The surface this nanobody covers, on a bacterial HicB-like antitoxin domain-containing protein, is made of strands, adjoining loops and one side of a helix. All structures and binding outcomes here are computed by a prediction model, not measured.

Target sequence: MVDTAAARSALECGSEAAAAAALANGMRYVVIIEKGASSFGAYVPDLPGCAAVGETREEALRLIRKAVDLHVSSMREHGDPLPEPTSSTEYVQV

Starting nanobody: QVQLVESGGGLVQAEGSLRLSCLVSGDISGYYNMGWYRQAPGKQREFVARILSNGVIEYADSVRGRFTISKDNSKKTLYLQMGSLQPEDTAVYYCRLLGWDDYWGQGTQVTVSS

Backbone model:
């Protein structure tokens, strides 16, 4: 049973400084990679529906890059604006 | 739990065609790839074709141009249309669903005779 909505528990907010840096350096989207029981999943929080699954971390990363390229190309073809990247990641020591 | 049941295998002459079906039962949530793998006697299971979660289709080089993978979401069924079959395509064909968990069907035998 896989539930992509469970990703809500990872990080609830990102740094405003990190979001501003991403916008200044062009369009960059955060990719979340999850280790599953038998797989690796990847998804892009700011691009709903943009996800991939692979057998290894490296494969999942390769596939999500391809998925993002296709998603962005489709949006540009239709004249749709790309969503602003609003997600970031932080580590907290426990 | 997810169950996968293959059907459509059998004996066919070289250059013939077969269509395999894989019925998916159970509830699936999240993102997943669906595909076909095969295992000939004495060999390791090998990739044949898959549909990635974003809809992209990939084929093994040995079947490209001869096999077509497709799915029907309303019937929860994955298909493999196999054409121009050769004796080397003889194997047990397995349906696979790879998501958070890794699910395999029981397999269906395909035998291609000369």
């Amino acid at each position: 049973m896989v539930d992509t909505a469970a990703a809500r528990s990872a990080l609830e907010c990102g740094s405003e400084a990190a979001a501003a840096a991403a916008l200044a350096n062009g369009m960059r989207y955060v990719v979340i990679i999850e280790k599953g029981a038998s797989s690796f999943g990847a998804y892009v929080p700011d691009l709903p529906g943009c996800a991939a699954v692979g057998e290894t971390r490296e494969e999942a990363l390769r596939l999500i890059r391809k998925a993002v390229d296709l998603h962005v190309s489709s949006m540009r073809e239709h004249g749709d604006p790309l969503p602003e990247p609003t997600s970031s990641t932080e580590y907290v020591q426990v | 739990q997810v169950q996968l049941v293959e059907s459509g295998g059998g004996l066919v002459q070289a250059e013939g065609s077969l269509r395999l079906s894989c019925l998916v039962s159970g509830d699936i949530s999240g993102y997943y790839n669906m595909g076909w793998y095969r295992q000939a006697p004495g060999k390791q299971r090998e990739f044949v074709a898959r549909i990635l979660s974003n809809g992209v289709i990939e084929y093994a080089d040995s079947v490209r141009g001869r096999f077509t993978i497709s799915k029907d979401n309303s019937k929860k069924t994955l298909y493999l249309q196999m054409g121009s079959l050769q004796p080397e395509d003889t194997a047990v064909y397995y349906c696979r669903l790879l998501g958070w968990d890794d699910y395999w069907g029981q397999g269906t035998q395909v035998t291609v005779s000369s």

Residues are numbered sequentially along each chain, without an antibody numbering scheme. Each candidate makes one replacement in the baseline, the best design so far. The starting nanobody has no reliably predicted binding position.

Q: What does Y31K do in the binder's CDR1?

A: It scores below the baseline and is dropped. A flexible, positive side chain takes the place of an aromatic ring, but neither version docks convincingly, so contacts cannot explain the difference.

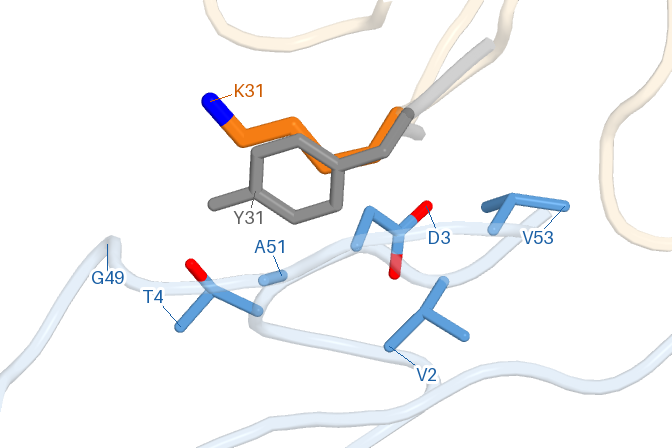
Y31K with the target's Gly49, Ala51 and Val53, showing the old side chain in gray, the new one in orange and target residues in blue. Dashes in these pictures mark polar contacts in a single prediction; some don't hold up in repeat predictions, and the text doesn't count them.

Q: How does G99S, in CDR3, compare?

A: The calculation favors it, and it becomes the baseline. The nanobody now takes a defined position, with Ser99 hydrogen bonding through its backbone to the target's Ser39. Glycine has the same backbone groups, so serine may help by restricting the loop's flexibility.

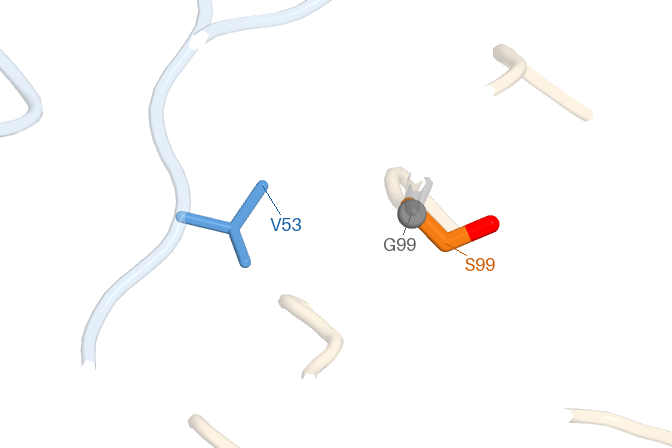
G99S shown with the target's Val53.

Q: What follows from Y31F in CDR1?

A: This candidate scores far below the baseline. The binder's Tyr31 rests against the target's Ala51, whereas with phenylalanine the model finds no dependable placement. Only the hydroxyl is removed, which suggests that it matters, though this baseline shows no partner for it.

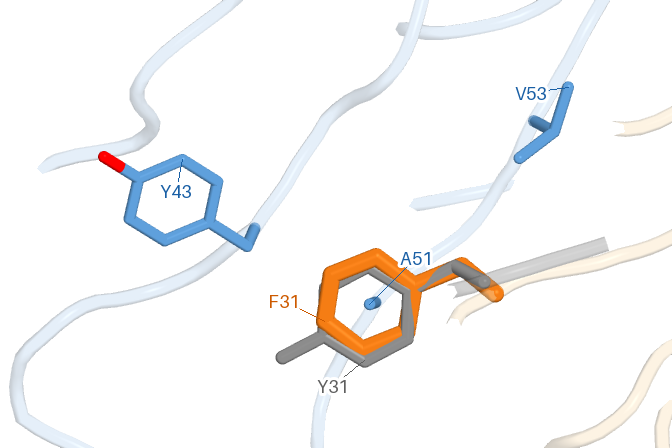
Y31F with the target's Tyr43, Ala51 and Val53.

Q: How does L98T fare in CDR3?

A: It is predicted to weaken binding greatly. The binder's Leu98 lies across the target's Ser39, Val53, Gly54 and Glu55. Threonine, shorter and more polar, probably cannot cover that patch, and the docking becomes uncertain.

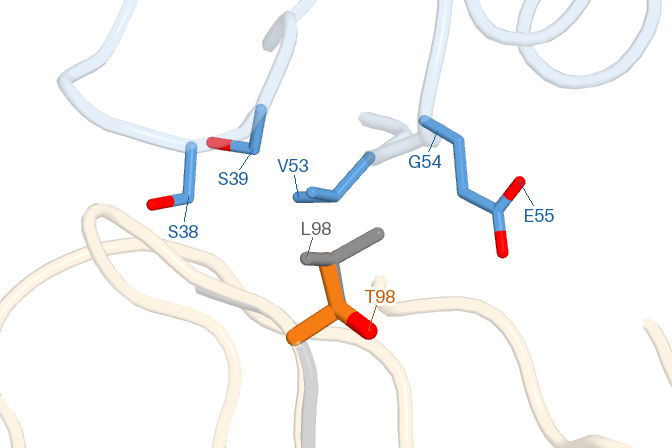
L98T laid onto the earlier design's pose, with the target's Ser39, Val53, Gly54 and Glu55.

Q: What about R96H, at the base of CDR3?

A: The calculation strongly disfavors it. The binder's Arg96 leans on the target's Glu55 and forms a salt bridge with it. Histidine is shorter and mostly uncharged at neutral pH, which may be why the variant has no settled position.

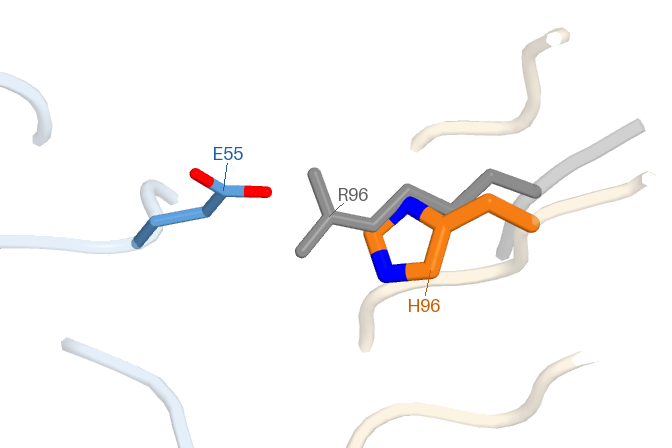
R96H beside the target's Glu55.

Q: What happens with E58V in CDR2?

A: It falls far below the baseline and cannot be placed with confidence. The binder's Glu58 forms salt bridges with Arg62 and Lys66 on the target's helix and also lies against Lys66. Valine has neither glutamate's reach nor its charge, and either could matter.

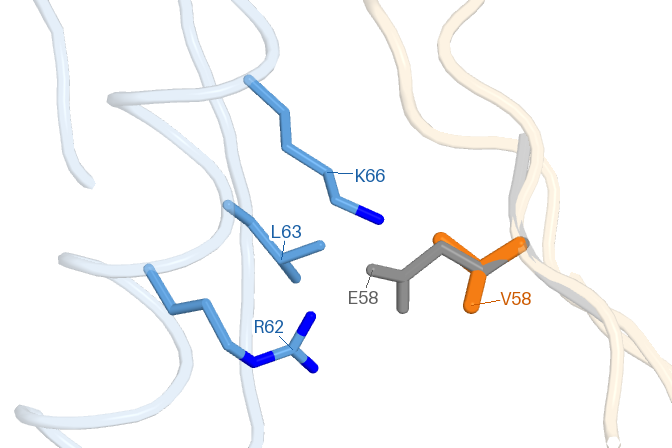
E58V laid onto the earlier design's pose, with the target's Arg62, Leu63 and Lys66.

Q: How does the calculation treat S99D in CDR3?

A: Predicted binding is much weaker, with no trustworthy arrangement of the complex. The binder's Ser99 meets the target's Ser39 through its backbone, which aspartate could also do in principle. The larger, charged side chain may not suit the loop's shape.

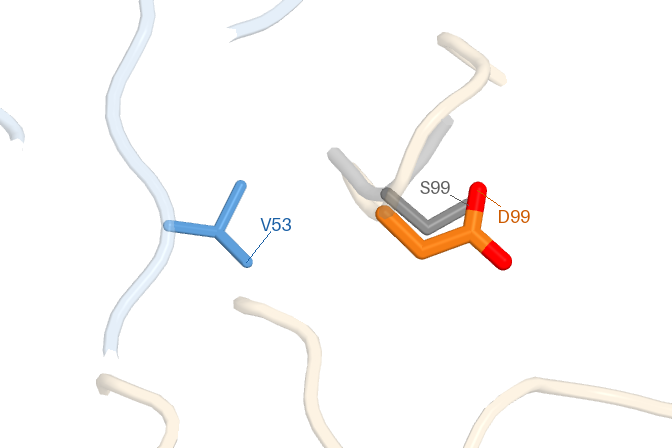
S99D shown with the target's Val53.

Q: Where does R50W, in CDR2, stand?

A: It scores far below the baseline, and its placement is unresolved. The binder's Arg50 forms a salt bridge with the target's Glu59 while sitting near the like-charged Arg62. Tryptophan removes both attraction and repulsion, and the result suggests that the attraction counts for more, although the ring's bulk could also interfere.

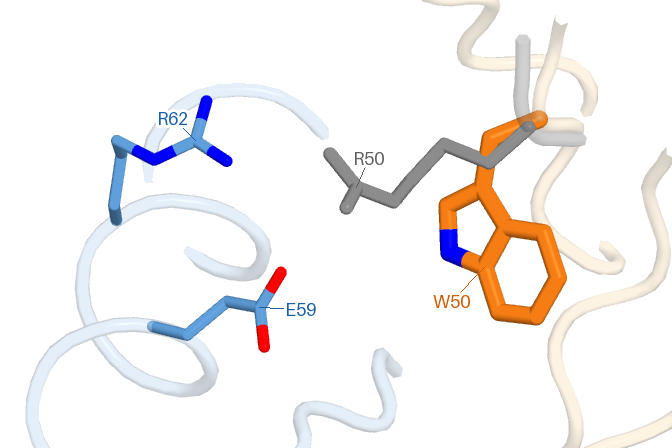
R50W with the target's Glu59 and Arg62.

Q: What is the effect of E58A in CDR2?

A: It is heavily disfavored, and the model again fails to settle the complex. Alanine cannot reproduce the salt bridges from the binder's Glu58 to the target's Arg62 and Lys66. Since it is small and unbranched, crowding alone is unlikely to explain this position's sensitivity.

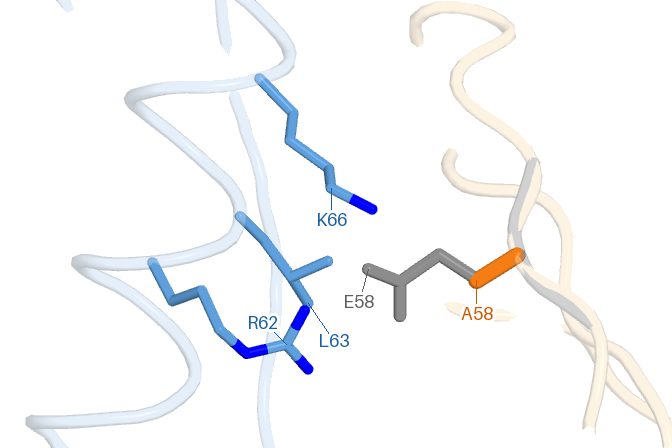
E58A laid onto the earlier design's pose, with the target's Arg62, Leu63 and Lys66.

Q: What does N54F do in CDR2?

A: It is predicted to strengthen binding greatly and becomes the baseline. The binder's Asn54 hydrogen bonded to the backbone of the target's Ala51. Phe54 instead nestles against the target's Ala52, Leu63, Lys66, Ala67 and Leu70, a largely nonpolar patch between strand and helix. Burying a ring there is the likely source of the gain.

The binder's Ser53 takes over the bond to the Ala51 backbone, and its Trp100 gains contact with the target's Lys35 and a backbone hydrogen bond to Ser39. Meanwhile, the binder's Asn33, Leu52 and Val56 lose their packing against the target's Val53, Ala52 and Lys66, respectively.

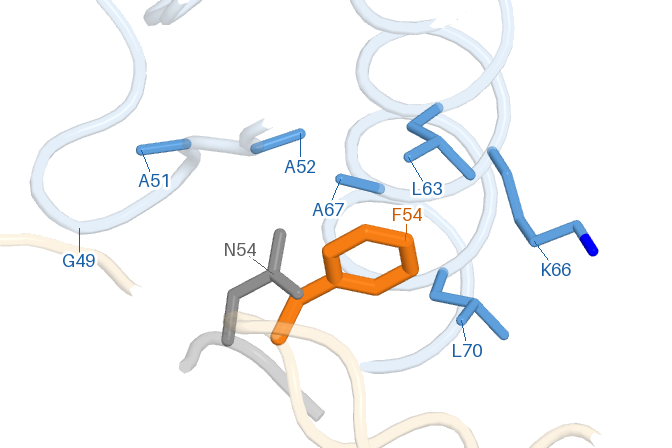
N54F with the target's Ala52, Leu63, Lys66, Ala67 and Leu70.

Q: How does W100L compare in CDR3?

A: It scores above the baseline and is carried forward. The binder's Trp100 lay against the target's Lys35, Gly36 and Ala37, with backbone hydrogen bonds to Ala37, Ser38 and Ser39. Leu100 sits against Glu34 and Gly36, keeping only the Ala37 bond.

The binder's Tyr31 now hydrogen bonds to the target's Glu34 and the backbone of Ala42, and touches Gly41. The smaller leucine may let CDR1 settle closer. This apparently outweighs the loss of the binder's Glu58 salt bridge to Lys66, its Arg96 packing against Glu55 and its Leu98 contact with Gly54.

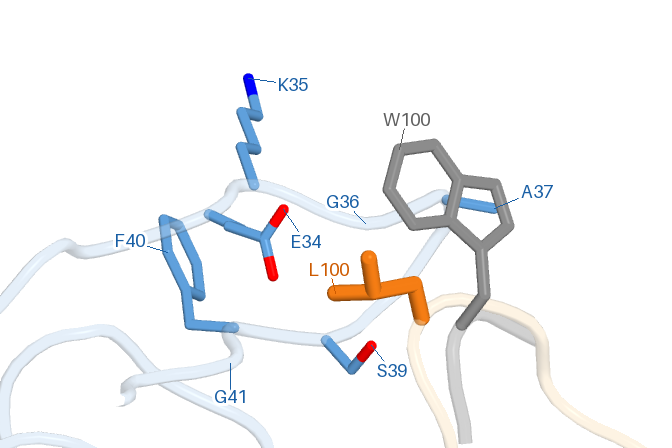
W100L with the target's Glu34, Lys35, Gly36 and Ala37.

Q: What comes of E58D in CDR2?

A: The calculation strongly disfavors it and yields no reliable docking. Aspartate keeps the charge on a shorter side chain, and the binder's Glu58 has no steady target contact in this baseline, so the contacts do not explain the drop. Charge alone does not appear sufficient here.

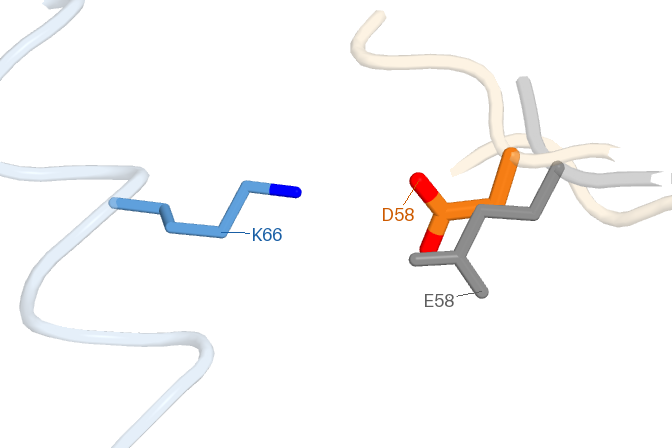
E58D shown with the target's Lys66.

Q: How does S99V fare in CDR3?

A: This replacement lands far below the baseline. The backbone hydrogen bond from the binder's Ser99 to the target's Ser39 gives way to an uncertain complex. Branched, nonpolar valine may distort the loop. Taken with glycine and aspartate, this points to a preference for a small, neutral, polar side chain.

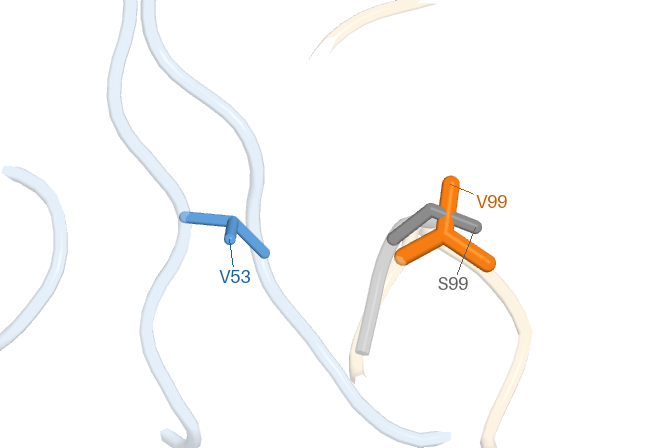
S99V shown with the target's Val53.

Q: And D101N, also in CDR3?

A: It is favored by the calculation and joins the baseline. The binder's residue 101 only grazes the target's Ala37 before and after, so contacts offer no explanation. Removing a negative charge might help against a surface bearing several glutamates.

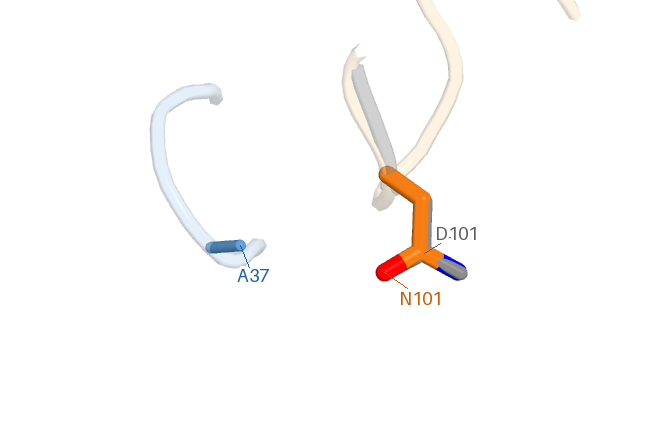
D101N beside the target's Ala37.

Q: What does L100S do in CDR3?

A: It is expected to weaken binding substantially. The binder's Ser100 keeps the backbone bond to the target's Ala37 and adds one to Ser38, but gives up leucine's packing against Glu34 and Gly36. The binder's Asp102 loses its hydrogen bond to Ser38, while its Leu98 gains contact with Glu55. With tryptophan also behind leucine, a medium-sized nonpolar side chain seems to fit best.

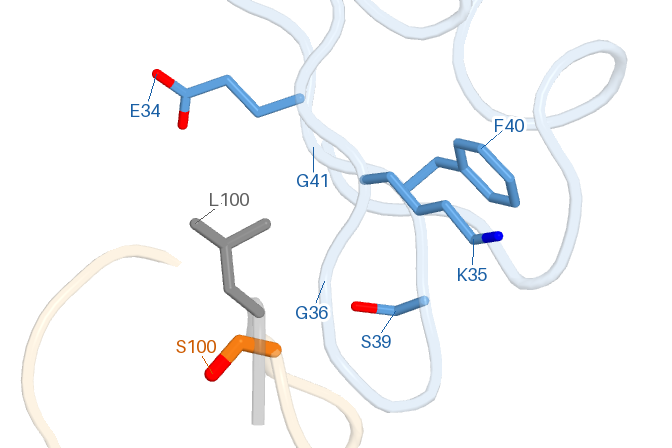
L100S with the target's Glu34, Lys35 and Gly36.

Q: How does R50I compare in CDR2?

A: It scores far below the baseline. The binder's Ile50 touches the target's Leu63, but the salt bridge to Glu59 is gone. The binder's Phe54 also leaves Ala52, Leu63 and Lys66 for Gly49, while its Asn33 and Leu52 regain contact with the target's Val53 and Ala52. As with tryptophan, losing the salt bridge may unsettle CDR2.

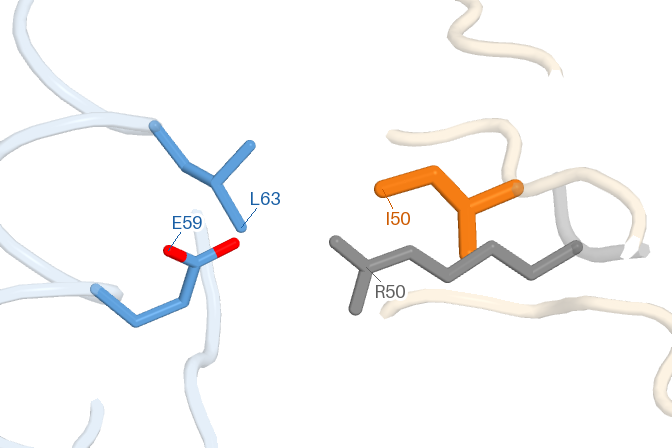
R50I with the target's Glu59 and Leu63.

Q: Which design comes out best overall?

A: G99S+N54F+W100L+D101N scores far above the starting nanobody and has a confidently predicted interface.

Final sequence: QVQLVESGGGLVQAEGSLRLSCLVSGDISGYYNMGWYRQAPGKQREFVARILSFGVIEYADSVRGRFTISKDNSKKTLYLQMGSLQPEDTAVYYCRLLSLNDYWGQGTQVTVSS

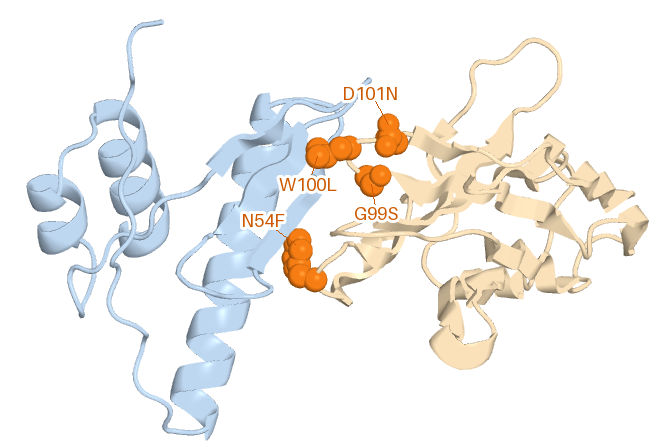
The whole final complex, with the target in pale blue, the binder in pale orange and side chains that differ from the start as orange spheres.

Q: What does this target want from a binder?

A: The predictions favor an aromatic ring at binder position 54, filling the nonpolar patch around the target's Ala52, Leu63, Ala67 and Leu70. They favor tyrosine at 31, which lies across the strands and hydrogen bonds to the target's Glu34 and Ala42. Arginines at 50 and 96 supply long, positive side chains for the target's Glu59 and Glu55.

In CDR3, the preference is for nonpolar leucines at 98 and 100, with a small serine between them, as the binder's backbone bonds to the target's Ala37 and Ser39. The binder's Asn33 and Ser53 add hydrogen bonds to the target's strand backbone, and its Asp102 to Ser38. Asparagine is preferred to aspartate at 101, and glutamate is best kept at 58, though the final contacts explain neither.

The calculations argue against removing the Tyr31 hydroxyl, trading either arginine for an uncharged residue, shrinking either leucine to a small polar one, or putting charge or branching at 99. Even conservative replacements such as Y31F and E58D are predicted to weaken binding greatly.